# Mutating a nanobody against a Bacillales phosphotransferase family protein

Target, a phosphotransferase family protein from Bacillales: MKKNDAHYRSWPAGRDYIRSDACEFPQRLKDMLIEIDERSDEIFARIESLPLVLCHRDFWSANLIHAGGTIALIDWDTAGWGRAGEDLASLIADETDPEHMVEYYRRCVPAYHKGFSEEAQIPYIEDHCVYEMILLVFGYRLVGSYLRAEDDRGKKNAVRALEKIHEMKSVGSKS

Starting nanobody, numbered sequentially along the chain: DVQLVESGGGLVQPGGSLRLSCAASESELRRYVMAWYRQGPGEQRELVAVINSGGRTSYADSVKGRFTISRDNAKNMVYLLMSNLRPEDTAVYYCNRLGGSPWGQGTQVTVSS

All structures and binding outcomes here were computed, not measured.

## Round 1: N52→S, R56→K

In the nanobody's CDR2, N52 lay against target Y17 and hydrogen-bonded to E24 and the A22 backbone. Binder R56 rested on A22 and bonded to the D21 backbone.

Computed binding went up sharply, making this the working design. S52 kept the E24 bond, K56 bonded to the target's C23 backbone, and binder G54 gained a backbone bond to E24. Smaller side chains may fit this target loop better, though neither mutation was tested alone.

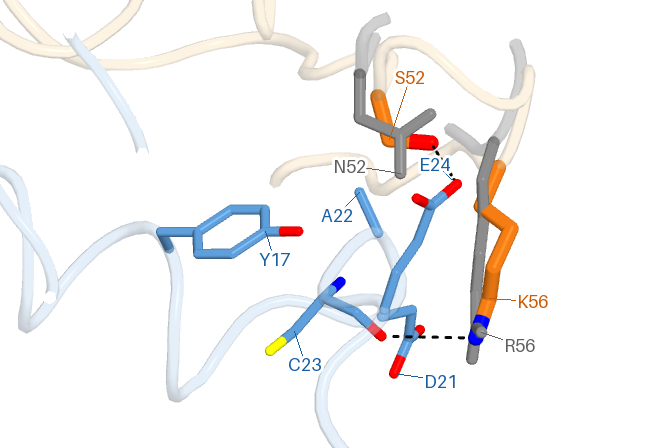
N52→S and R56→K near target A22, C23 and E24, with old side chains gray, new ones orange and target residues blue. Only one of the repeated predictions is pictured each time, with dashes for its possible hydrogen bonds; the text counts only contacts that most of the models share.

## Round 2: S52→T, S53→N, K56→N, T57→N

Binder S52 and K56 held the target's A22–E24 stretch, while S53 and T57 only grazed that loop.

Computed binding fell steeply, with no reliable placement of the nanobody. Disturbing both loop contacts may have been costly.

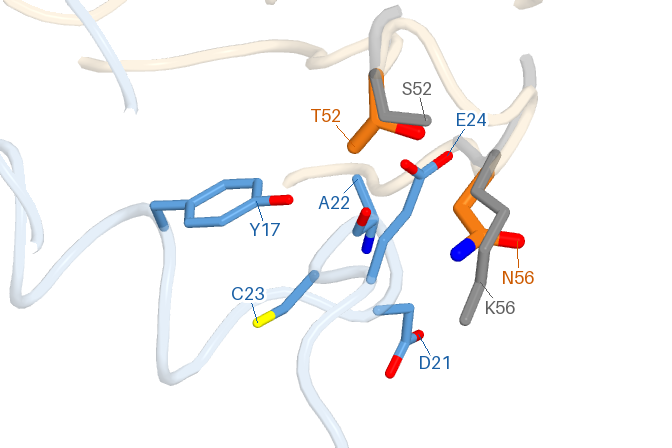
K56→N and S52→T overlaid on the earlier pose, near target A22–E24.

## Round 3: R31→K, S52→K

R31, in CDR1, formed a salt bridge with target D152 and a backbone hydrogen bond to K155. S52 bonded to target E24.

The result was a large drop in computed binding and an uncertain pose. Lysine complements nearby acids in charge, but may be too long for position 52.

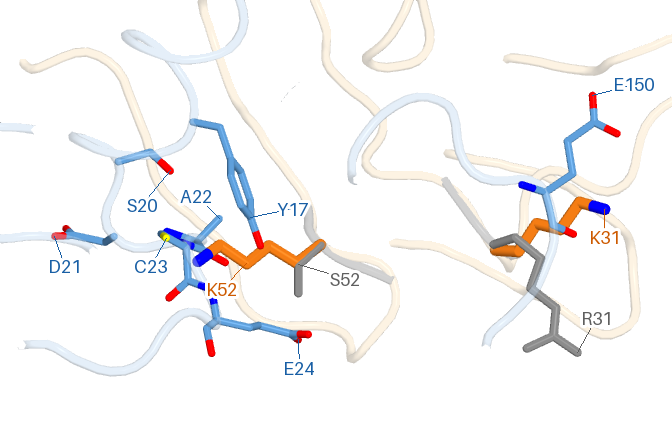
S52→K and R31→K overlaid on the earlier pose, near target E24 and E150.

## Round 4: R31→Q, Y32→K, L98→F, G99→L

R31 paired with target D152, and Y32 skimmed L147–E150. In CDR3, L98 sat against target Y17 and L147, both in helices, while G99 brushed A13.

Computed binding went far down. K32 gained a salt bridge to target E150, and F98 and L99 added hydrophobic contacts, but the D152 bridge and binder L47's contact with D16 disappeared. The extra bulk may have shifted the fit.

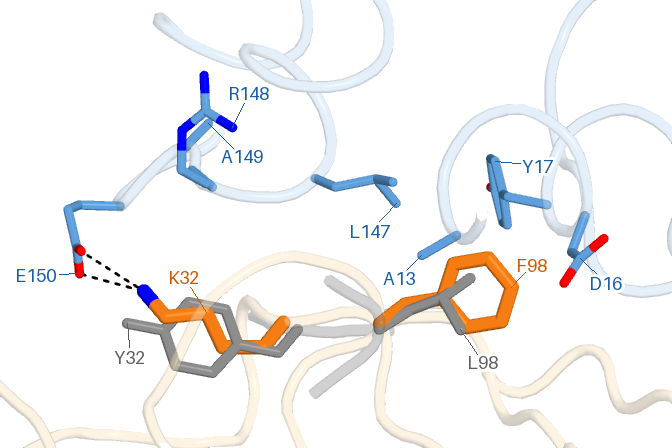
L98→F and Y32→K near target A13, Y17, L147 and E150.

## Round 5: Y32→F, S52→D, S58→Y, G99→T

Y32 and G99 made only glancing contact. S52 bonded to target E24, and CDR2's S58 lay along S20–A22, bonding to the D21 backbone.

This set cut computed binding heavily and left the pose unresolved. Aspartate could repel E24, and tyrosine could crowd the loop.

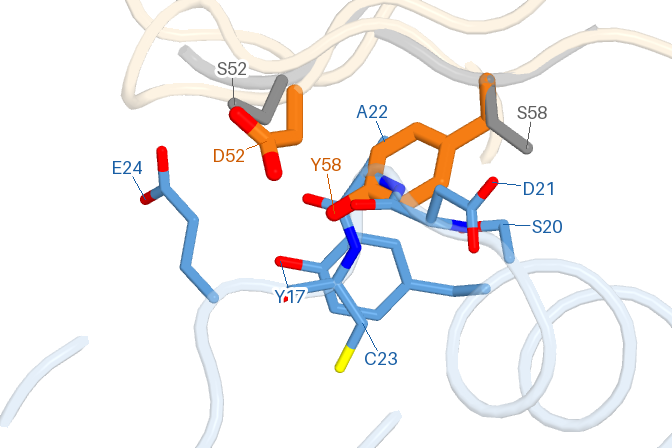
S58→Y and S52→D overlaid on the earlier pose, near target S20–E24.

## Round 6: T57→S, S58→L

T57 hardly reached the target, whereas S58 lay directly against its S20–A22 stretch.

Computed binding dropped a long way, and no dependable pose emerged. The bulky leucine is the likelier culprit, since T57→S changed little at the interface.

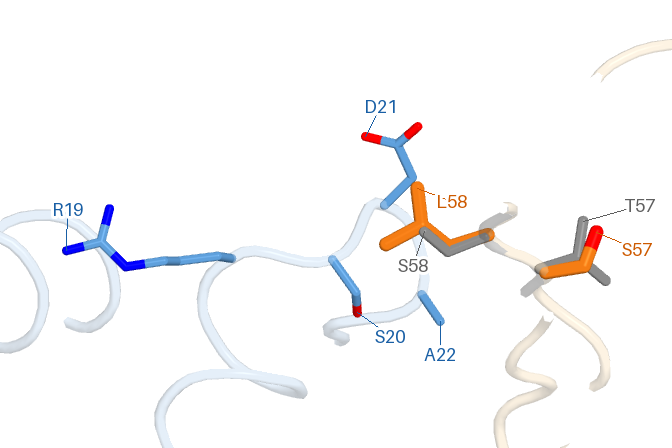
S58→L and T57→S overlaid on the earlier pose, near target S20–A22.

## Round 7: V33→I, L98→F

Both V33, in CDR1, and L98 leaned on target Y17 and L147.

Down went computed binding, by a wide margin, with the placement in doubt. Enlarging two side chains over one hydrophobic patch may have overfilled it.

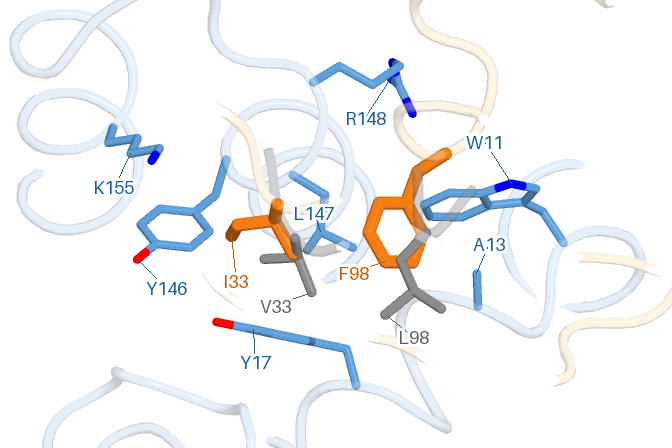
L98→F and V33→I near target Y17 and L147.

## Round 8: S58→K, L98→I

S58 bonded to the target's D21 backbone, and L98 covered Y17 and L147.

Computed binding sank, leaving no credible pose. Lysine may lack room beside the loop, and isoleucine branches closer to the backbone than leucine does, which could spoil the fit.

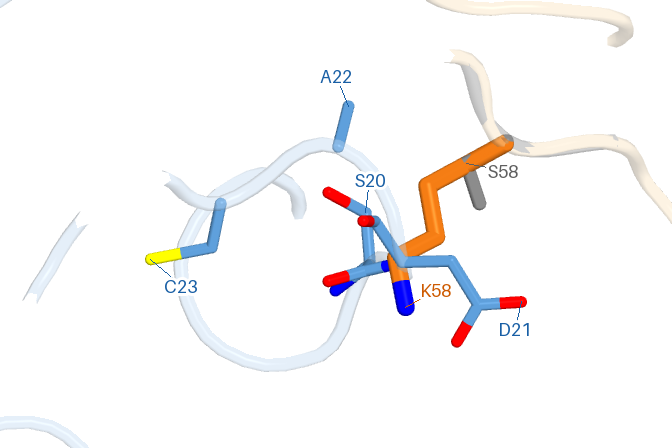
S58→K overlaid on the earlier pose, near target S20–C23.

## Round 9: S52→N, G54→Y, S58→K, L98→I

S52 and G54 both bonded to target E24, S58 lined S20–A22, and L98 met Y17 and L147.

Computed binding fell far below the working design's, without a settled pose. The starting design accommodated N52, so suspicion falls more on the other three mutations.

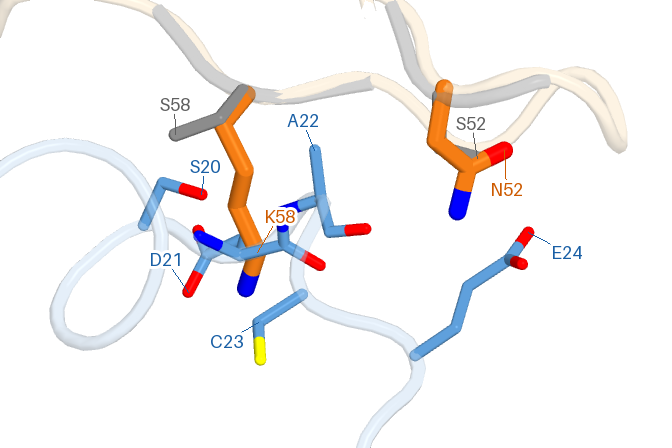
S58→K and S52→N overlaid on the earlier pose, near target S20–E24.

## Round 10: T57→Y, L98→I

T57 grazed target D21 and A22, while L98 spanned Y17 and L147.

A steep decline in computed binding followed. Y57 stayed peripheral, but I98 traded Y17 for A13, and binder S58 lost touch with A22. Losing contact with the Y17 ring plausibly contributed.

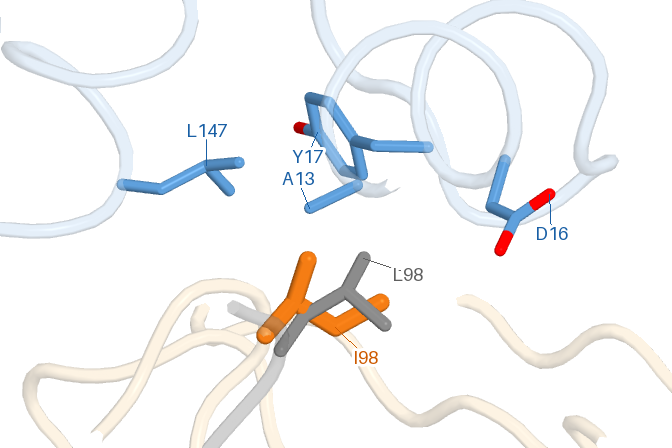
L98→I near target A13, Y17 and L147.

## Round 11: Y32→F, L98→V

Y32 lightly touched target L147–E150, and L98 rested on Y17 and L147.

Computed binding went down. F32 settled against target E150, while V98, like isoleucine, met A13 and L147 but missed Y17. Leucine's more distant branch point may be what lets it reach the ring.

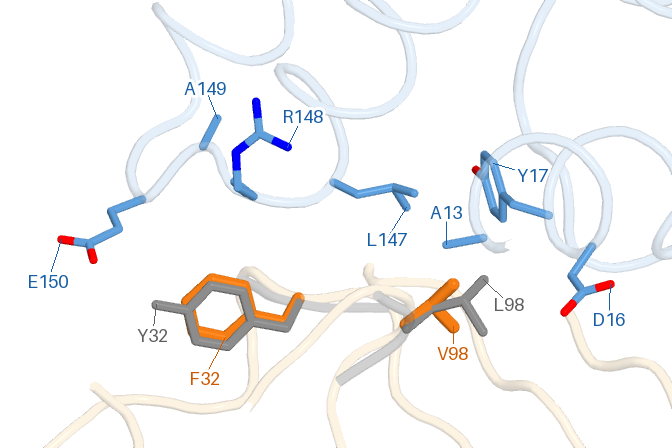
L98→V and Y32→F near target Y17, L147 and E150.

## Round 12: R31→W, S52→Y, G54→Y, K56→I

R31 bridged to target D152, S52 and G54 bonded to E24, and K56 bonded to the C23 backbone.

The variant lost a great deal of computed binding and could not be placed reliably. Three new aromatic side chains probably crowded these polar sites.

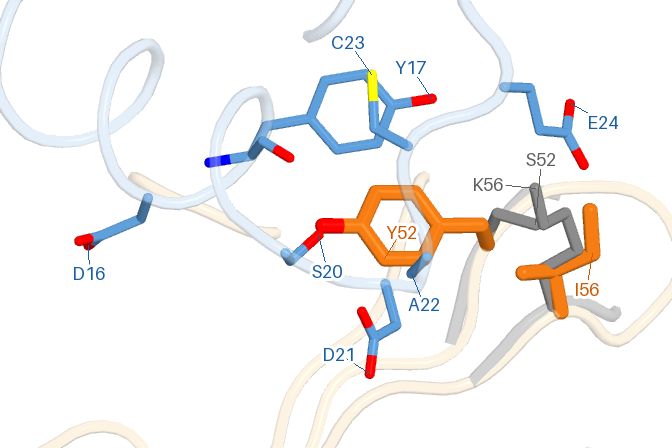
K56→I and S52→Y overlaid on the earlier pose, near target A22–E24.

## Round 13: G54→P, T57→S, S58→N, L98→I

G54's backbone bonded to target E24, T57 skimmed the same loop, S58 bonded to D21, and L98 touched Y17 and L147.

Computed binding plunged, and the pose was doubtful. Proline restricts the backbone and cannot donate a hydrogen bond, though any of the four mutations could have contributed.

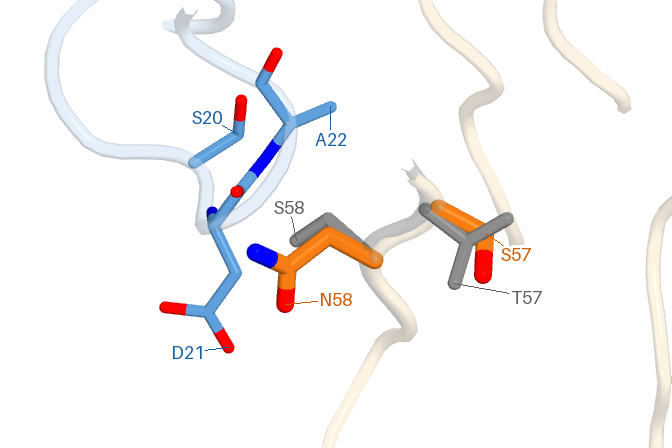
S58→N and T57→S overlaid on the earlier pose, near target S20–A22.

## Round 14: E28→S, L29→I, R31→H, S58→G

CDR1's E28 and L29 had no lasting target contact. R31 paired with target D152, and S58 lay along S20–A22.

Computed binding went up, and all four mutations entered the working design. H31 gave up the salt bridge but rested on target E150 and D151, keeping the backbone bond to K155. G58 only brushed the loop, and G54 lost its E24 bond. However, binder V50 reached target S20, and framework Y37 hydrogen-bonded to D16. Removing the side chain at 58 may have let the nanobody settle closer, but no mutation was isolated.

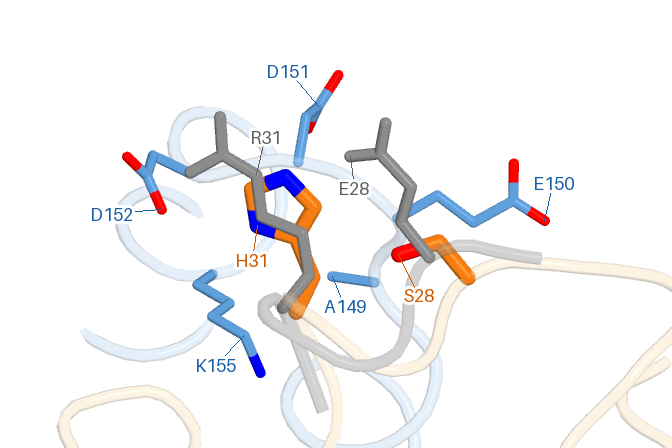
R31→H and E28→S, with target E150, D151, D152 and K155.

## Round 15: S52→R, S53→D, T57→H, L98→V

S52 bonded to target E24, S53 brushed K155, T57 grazed D21 and A22, and L98 covered Y17 and L147.

Computed binding dropped sharply, with no trustworthy pose. Arginine may be oversized at 52, and valine had already missed Y17 once.

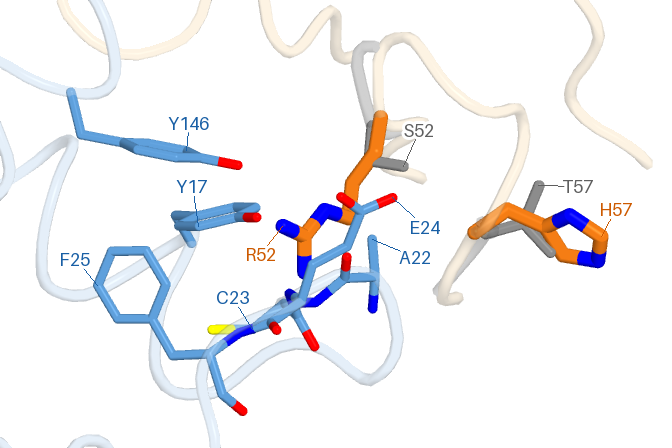
S52→R and T57→H overlaid on the earlier pose, near target Y17 and A22–E24.

## Round 16: S52→A, S53→D, L98→T, G99→A

S52 supplied a hydrogen bond to target E24, and L98 contacted Y17 and L147. S53 and G99 were marginal.

Here computed binding went down heavily. A52 lost the E24 bond, T98 lost Y17, and D53 sat near the like charges of target E24 and D152. Binder Y37 also left D16. A99's new contacts with target L147 and R148 apparently could not compensate.

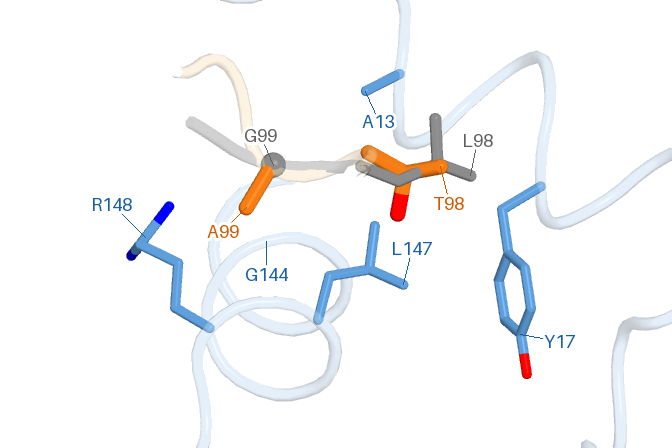
L98→T and G99→A near target Y17, L147 and R148.

## Round 17: I51→V, K56→V

CDR2's I51 just reached target A22, while K56 lay on A22 and bonded to the C23 backbone.

Computed binding held about level, and the working design was kept. V51 made no steady contact, and V56 rested against target A22 and E24 without the C23 bond. That bond therefore seems dispensable.

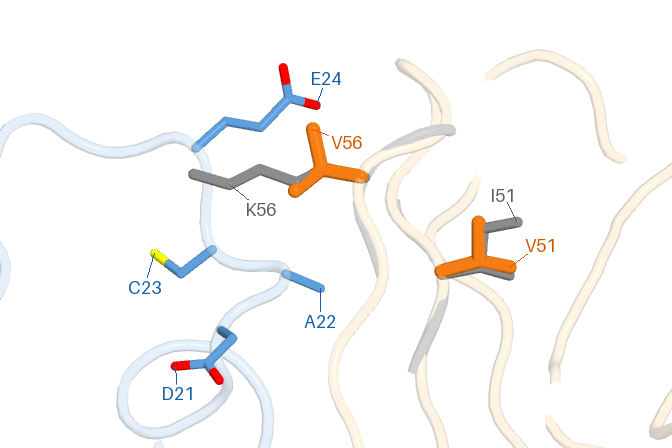
K56→V and I51→V near target A22–E24.

## What this target wants from a binder

The best design came from round 14. It carried E28→S, L29→I, R31→H, N52→S, R56→K and S58→G, with computed binding far above the start and a confidently modelled interface.

Final sequence: DVQLVESGGGLVQPGGSLRLSCAASESSIRHYVMAWYRQGPGEQRELVAVISSGGKTGYADSVKGRFTISRDNAKNMVYLLMSNLRPEDTAVYYCNRLGGSPWGQGTQVTVSS

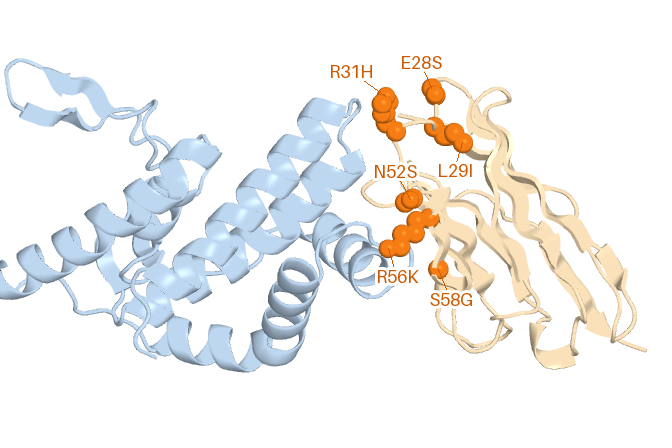
The final complex, with the target pale blue, the binder pale orange and side chains that differ from the start as orange spheres.

Most mutations came in groups, so these preferences are inferences. Against the target's S20–E24 loop, the predictions favor a compact CDR2: serine at 52 to hydrogen-bond with E24, and glycine or serine at 58. Position 56 covers A22 and accepted either lysine or valine.

Over target Y17 and L147, they favor the moderate hydrophobic pair V33 and L98. Binder H31 sits at target E150 and D151, with no apparent need for a salt bridge. The framework contributes too, with Y37 and L47 on target D16 and K64 paired with D21.

The predictions argue against bulky or charged residues at 52, anything larger than serine at 58, and aspartate at 53 near the target's acids. They also discourage replacing L98, since every variant that did so lost computed binding.